# Shaping a nanobody against a DUF4180 protein

## The starting interface

The starting design is a nanobody that sits against a DUF4180 domain-containing protein from Nocardiaceae.

Target: MTTFQPTTKGDELMVYDDTGDPVEALDAIGATWGHEVAAVAIPISRLPPGFLDLSTGVAGEYLQKMVQYKVLIAIVGDISTEVGRSEPLAAFVRESNRGRHVWFVNTVDDVHARVA

Starting nanobody: EVQLQASGGGLVQAGGSLRLSCAASGRLFSGYPMAWFRQAPGKEREFVTAIDWETGLASYTDSVKGRFTISRDNAKNTVYLEMNSLKPEDTAVYYCATDARERPNSGWRLRRKFYWGQGTQVTVSS

Structure prediction before any mutation:
């Protein structure tokens, strides 16, 4: 289930709840059509299996589609355990959070703060 | 100001083929992604495929990969959807759309303006 939450700039965040099947990248991208979406917020639980294991290529393929269609994605949830176990993931998260293509944040409120 | 005209729908038997066309008019066509959506009775409209007008790269949902091909003809401002190996679950009204991506004064935010064509009915009988 998704909701569209207004931002302070007059556009919207498209926010997925944390229940349900994994959300495919193209389905999320397609759901933004018809809305002025600043970012799509997706909980960790709604990402494909293996997303946080960079060696699987799952994240790369998923995020490449988001970049291709210029959809800013915010991945929501506490991933400190996974980051602590993987230097490549830690570096990827750090670099991603410095840009405007993919963010790793703890809460939807953090996404609202970043797009303000 | 941008008008999209979808055509080419019809009735076909399962396993058959159809070619849909989406002709665009207006000055906003260049550089915008073009997409096909479909809506079956009682269901929400769903994304099917898109083509990046600048690069020509196509993306497909899993349900149509290998059966559908999107293409463009820049000279005619037209996008095509070739649908092969059609199944009854492909029955829907098909819409073409474009996402006129603009960047407002705020710099990094995409301002989007969506244009939708009239739908064309595709019916696949078993």
């Amino acid at each position: 289930m998704t909701t569209f939450q207004p931002t302070t700039k007059g556009d919207e965040l498209m926010v997925y709840d944390d229940t349900g099947d994994p959300v495919e990248a193209l389905d999320a991208i397609g759901a933004t059509w018809g809305h002025e979406v600043a970012a799509v917020a997706i909980p960790i639980s709604r990402l494909p299996p293996g997303f946080l294991d960079l060696s699987t290529g799952v994240a790369g393929e998923y995020l490449q589609k988001m970049v291709q269609y210029k959809v800013l994605i915010a991945i929501v949830g506490d991933i400190s355990t996974e980051v602590g176990r993987s230097e490549p993931l830690a570096a990827f998260v750090r670099e991603s959070n410095r840009g405007r293509h993919v963010w790793f944040v703890n809460t939807v409120d953090d996404v609202h703060a970043r797009v303000a | 100001e941008v008008q999209l005209q979808a055509s080419g729908g019809g009735l076909v038997q399962a396993g058959g083929s159809l070619r849909l066309s989406c002709a665009a008019s207006g000055r906003l066509f260049s550089g915008y992604p073009m997409a096909w959506f479909r809506q079956a009775p009682g269901k929400e409209r769903e994304f099917v495929t898109a083509i990046d007008w600048e690069t020509g790269l196509a993306s497909y949902t899993d349900s149509v990969k290998g059966r559908f091909t999107i293409s463009r003809d820049n000279a005619k401002n037209t996008v095509y959807l070739e649908m092969n190996s059609l199944k009854p679950e492909d029955t829907a009204v098909y819409y073409c759309a474009t996402d006129a991506r603009e960047r407002p004064n705020s710099g990094w935010r995409l301002r989007r303006k969506f244009y939708w064509g009239q739908g064309t009915q595709v019916t696949v009988s078993s």

Numbering is sequential along each chain, not by an antibody scheme. The binder's A35, F37, A97, D99, F114 and W116 surround target W33, while A50 and S59 meet target Y69. Its CDR3 loop reaches target K70, L72 and R100.

Every binding outcome here comes from predicted structures, and nothing was measured. Each variant is compared with the parent sequence, the best design so far, and all mutations are in the binder.

## CDR3 and the surface around target W33

What does T98→D + R103→G + R112→S do?

Result: The variant is far less likely to bind, by the model, and has no reliable placement. In the parent, T98 grazes target W33, R103 has no steady partner, and R112 hydrogen-bonds to target T32. Serine may be too short for that bond, but the three mutations share the outcome.

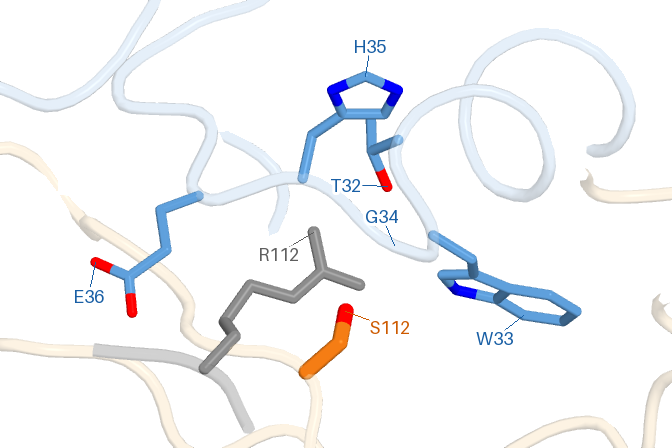
R112→S near target T32 and W33, with the old side chain gray, the new one orange and target residues blue. Here and below, any dashes link polar atoms that lie close in one sampled model; the text counts only contacts that most of the models share.

How does D99→S + R101→N + R112→G fare?

Result: The calculation strongly disfavors it and settles on no dependable arrangement. D99 lies against target W33 in the parent, while R101 and R112 hydrogen-bond to the target's Y69 backbone and T32. Shortening all three may leave too little to hold CDR3 in place.

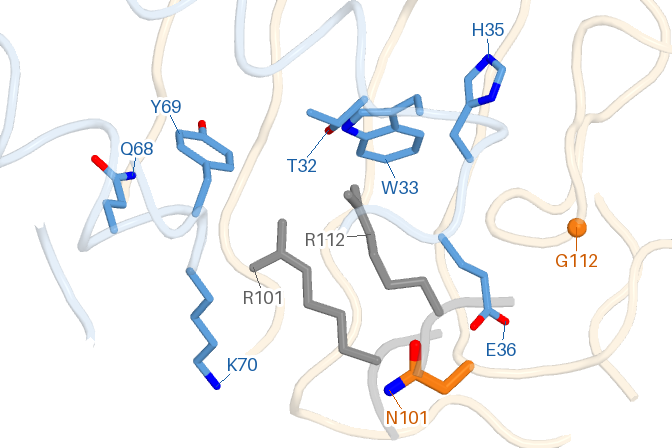
R112→G and R101→N near target T32 and Y69, with the variant laid onto the earlier design's pose.

What follows from P33→V + D99→M + R101→L?

Result: This variant is more likely to bind, by the model, and becomes the parent. In CDR1, proline only brushes target W33, whereas valine meets both W33 and Y69. M99 replaces a charge beside target W33 with a flexible nonpolar chain. L101 trades the backbone hydrogen bond for contact with target K70. Together they suggest that this aromatic surface suits hydrophobic partners.

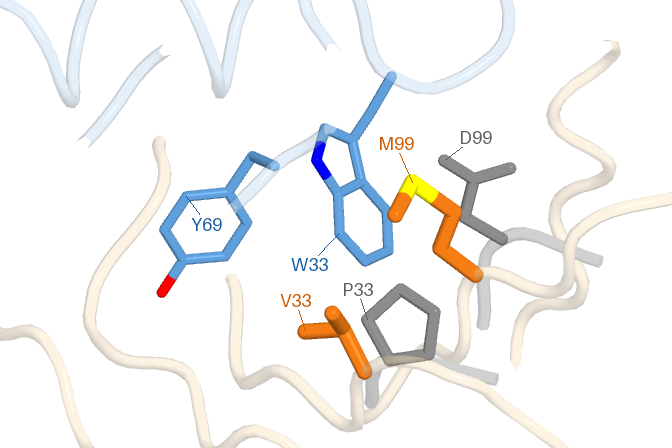
P33→V and D99→M beside target W33 and Y69.

## The rim at target Q68, Y69 and K70

What about D52→F + A58→P + F114→I?

Result: The calculation favors it, and all three mutations carry forward. In CDR2, D52 has no steady contact, but F52 rests against target Q68 and Y69, plausibly extending the buried surface. Position 58 stays off the target. I114 keeps target W33 while giving up G34, and R112 gains a hydrogen bond to the target's Y69 backbone.

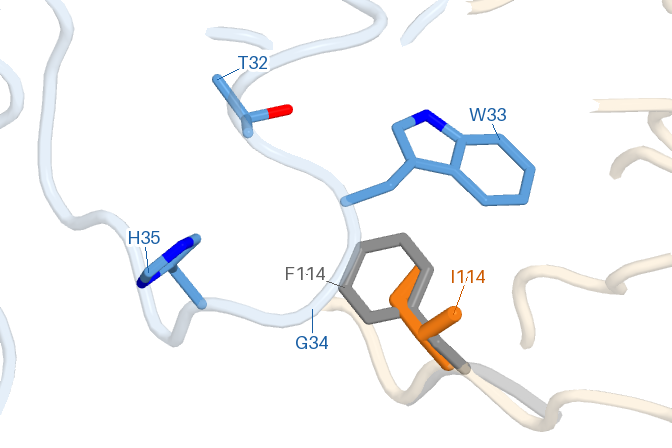
F114→I beside target W33 and G34.

How does Y32→F + L57→D + L101→F compare?

Result: Binding becomes much less likely, by the model. The parent's Y32, in CDR1, hydrogen-bonds to the target's Q68 backbone and leans on K70; phenylalanine, lacking the hydroxyl, does neither. D57 moves from skimming target Q68 to touching nonpolar L26, a poor match for a charge. F101 adds target Y69 to its K70 contact, evidently without compensating.

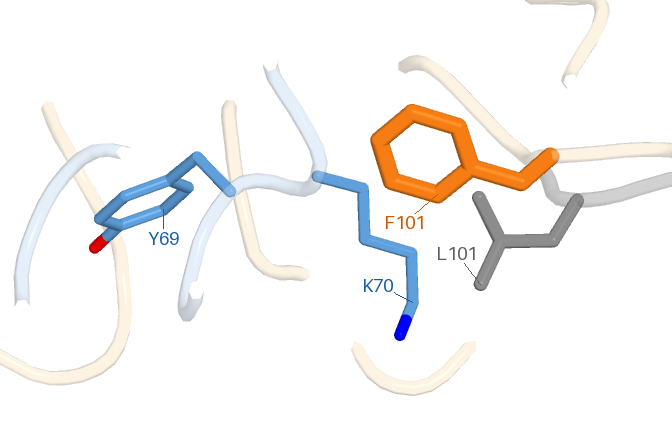
L101→F beside target Y69 and K70.

What happens with V33→L + F52→K + A97→L?

Result: It is heavily disfavored, and the calculation cannot place it with confidence. The binder's V33 and A97 both adjoin target W33, so two leucines may crowd that ring. Lysine also puts a charge where F52 covers target Q68 and Y69.

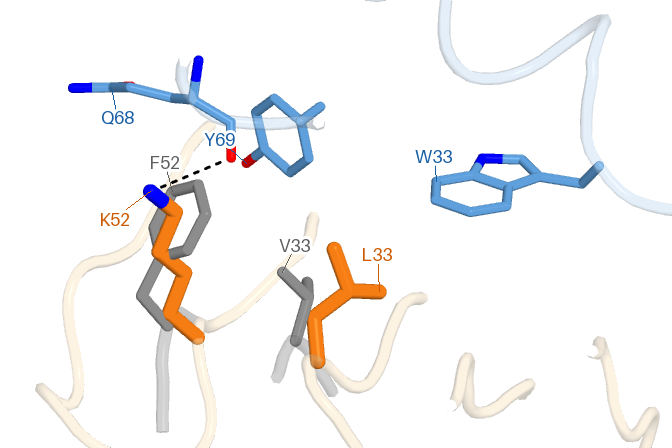
V33→L and F52→K near target W33, Q68 and Y69.

## CDR3 and the outer contacts

Where does L57→T + R109→Y + I114→F land?

Result: It is about as likely to bind as the parent, by the model, so the parent stays. Y109 loses arginine's salt bridge to target D11 and its contacts with A38 and V115, but also its charge repulsion with K9. T57 drops a faint contact with target Q68, and F114 regains target G34. Either the salt bridge matters little or the changes offset one another.

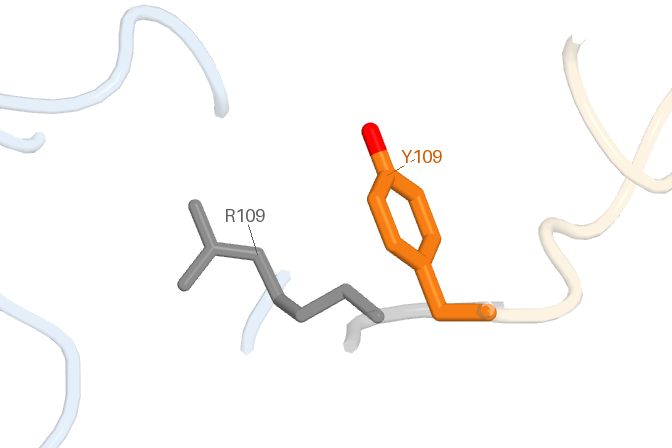
R109→Y, with the old binder laid onto the new pose and no target residue close enough to draw.

What is the effect of F52→I + A97→F + W108→E?

Result: The calculation disfavors this variant by a wide margin. I52 still touches target Q68 and Y69, and F97 still touches target W33, although M99 loses that ring. The parent's W108 lies against target L72, R100 and W103, while glutamate holds none of them. Losing this broad nonpolar contact is a plausible cost.

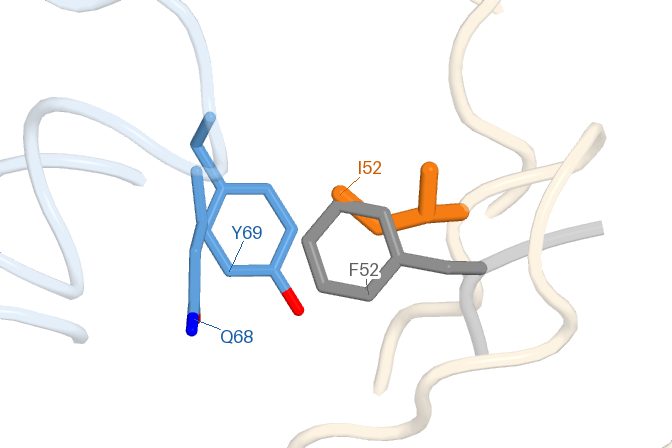
F52→I beside target Q68 and Y69.

And W108→T + R109→E + L110→T?

Result: By the model, it is far less likely to bind. T108 and E109 keep no steady contacts, T110 only grazes the target K70 that leucine rests on, and R111 loses its salt bridge to target E36. Shorter polar side chains appear to release this stretch of CDR3.

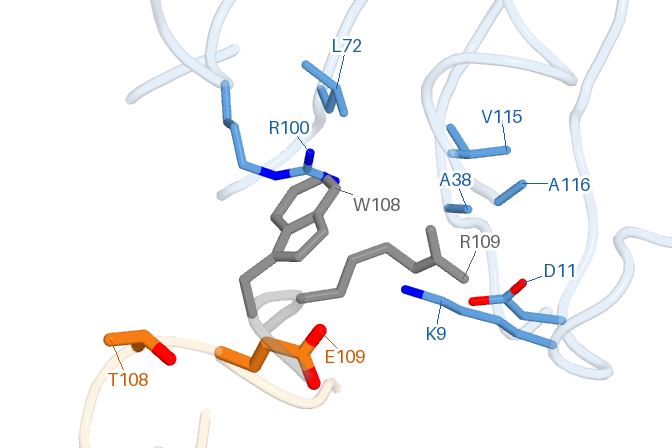
R109→E and W108→T near target D11, A38, L72 and R100.

## Across the three loops

What does F52→T + L101→I + R111→D bring?

Result: It is strongly disfavored by the calculation. T52 keeps target Q68 but no longer covers Y69, while I101 preserves the contact with target K70. D111 gives up the salt bridge to target E36 and makes no other steady contact. The uncovered tyrosine and the reversed charge could both contribute.

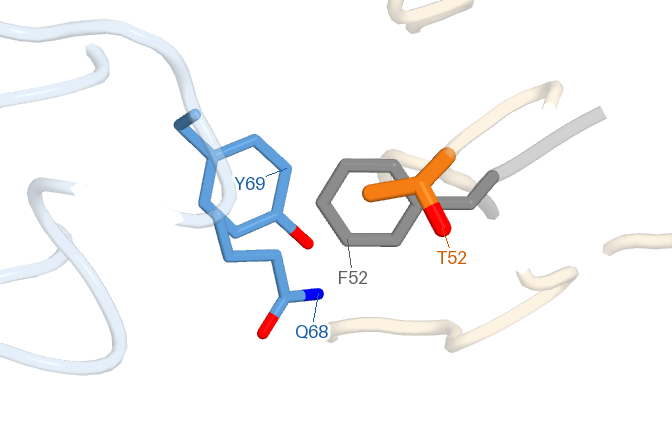
F52→T beside target Q68 and Y69.

How does Y32→Q + M99→L + W108→Q turn out?

Result: The model makes binding much less likely. Neither glutamine holds the target, so Y32's contacts with target Q68 and K70 go, along with W108's patch around target L72. L99 adds target Y69 and K70 to W33, and R111 gains a salt bridge to target D11. These gains apparently cannot replace two aromatic anchors.

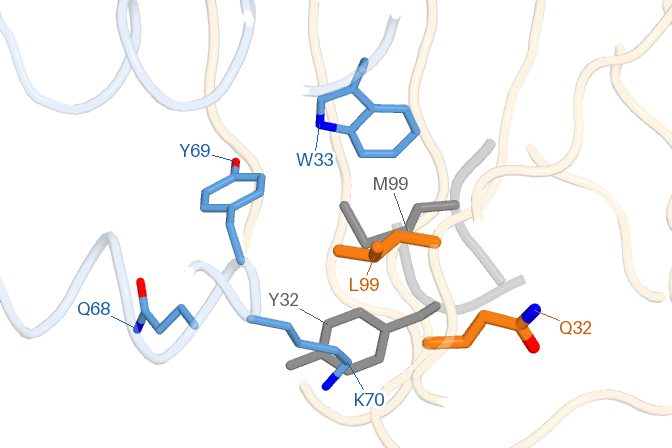
M99→L and Y32→Q near target W33, Q68, Y69 and K70.

What comes of Y32→W + V33→E + L101→F?

Result: The calculation sharply disfavors it, and the binder shifts on the target. W32 keeps neither of tyrosine's contacts, and F101 leaves target K70 to skim Y69. E33 occupies valine's place against target W33 and Y69, where burying a charge is probably costly. The framework's F37 and F47 lose target G30 and L26, respectively.

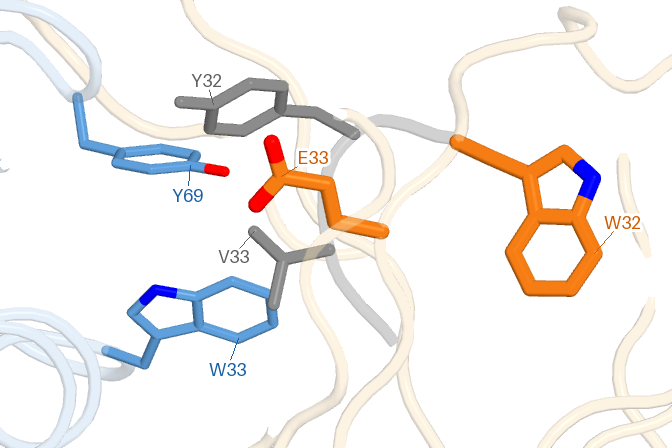
V33→E and Y32→W near target W33 and Y69, with the old binder laid onto the new pose.

What does L28→T + A100→V + R111→K change?

Result: This variant is favored by the calculation and becomes the parent. Positions 28 and 100 have no steady target contact before or after, and K111 drops the salt bridge to target E36, which is therefore dispensable here. The framework's F47 gains target Y69, but the contacts do not clearly explain the improvement.

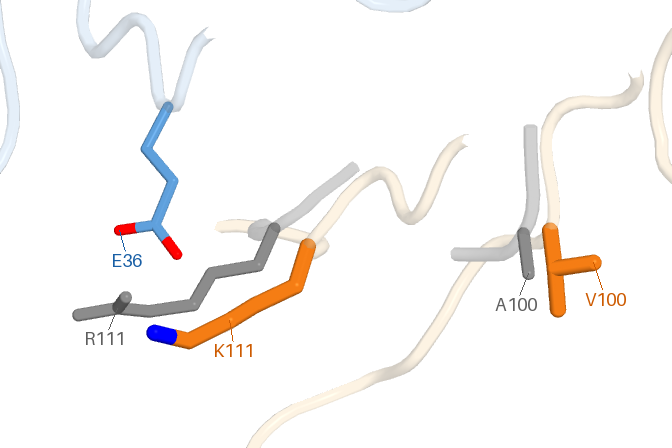
R111→K and A100→V, shown with target E36.

How does Y32→H + W108→N + R109→K perform?

Result: It is less likely to bind, by the model. H32 keeps the hydrogen bond to the target's Q68 backbone but loses K70. N108 leaves target L72 and R100, and K109 exchanges target A38 for a glancing contact with R100. The retained bond may explain why the drop is milder than in other variants that replace Y32.

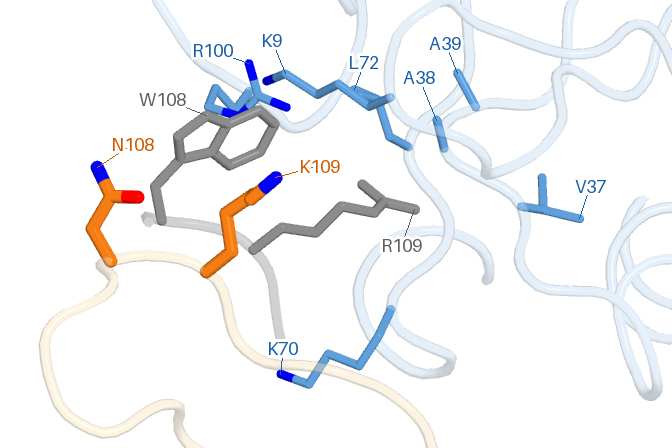
R109→K and W108→N near target A38, L72 and R100.

What about Y32→D + A50→K + I114→L?

Result: The calculation strongly disfavors it and finds no trustworthy placement. Aspartate removes the ring that meets target K70, and lysine puts a long, charged chain where alanine adjoins target Y69. Either could disrupt the fit, and the effect of exchanging isoleucine for leucine beside target W33 cannot be separated from theirs.

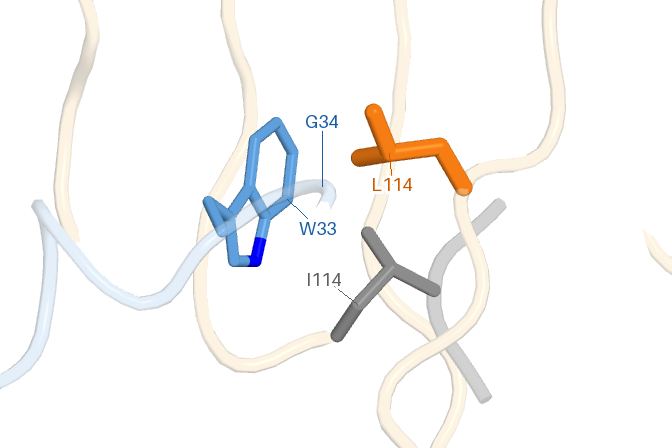
I114→L near target W33 and G34.

What results from Y32→P + S59→G + R109→K?

Result: The variant is far less likely to bind, by the model. P32 loses target Q68 and K70. G59 cannot make serine's hydrogen bond to target Y69 and only brushes L26. K109 leaves target A38 and sits near the like-charged R100, while W108 loses target L72. Several parts of the interface seem to loosen together.

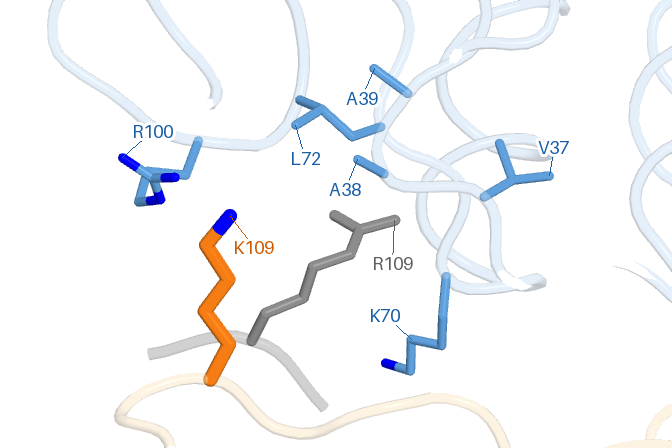
R109→K near target A38 and R100.

## What this target wants

The best design carries L28→T + P33→V + D52→F + A58→P + D99→M + A100→V + R101→L + R111→K + F114→I. By the model, it is far more likely to bind than the start, and its predicted interface is confident.

Final nanobody: EVQLQASGGGLVQAGGSLRLSCAASGRTFSGYVMAWFRQAPGKEREFVTAIFWETGLPSYTDSVKGRFTISRDNAKNTVYLEMNSLKPEDTAVYYCATMVLERPNSGWRLKRKIYWGQGTQVTVSS

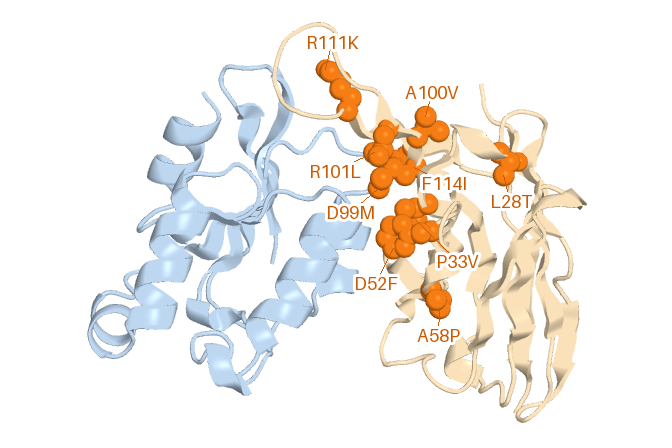
The whole final complex, with the target pale blue, the binder pale orange and side chains that differ from the start as orange spheres.

Because mutations come in groups, preferences at single positions remain inferences. The predictions favor a hydrophobic enclosure for target W33, built from the binder's V33, F37, M99, I114 and W116, with small alanines at 35 and 97. Around target Q68 and Y69, they favor an aromatic F52, a small A50 and a hydrogen-bonding S59, with F47 spanning target L26 and Y69. Leucines at 101 and 110 suit the nonpolar stem of target K70.

Every variant that replaces the binder's Y32, W108 or R112 is disfavored. These supply, respectively, a ring with a hydrogen-bond donor for target Q68, a broad aromatic face for target L72 and R100, and a long donor for target T32 and Y69. The outlying salt bridges appear expendable. The predictions argue against charges at binder positions 33, 50 and 52, bulk at 97, and polar replacements for W108.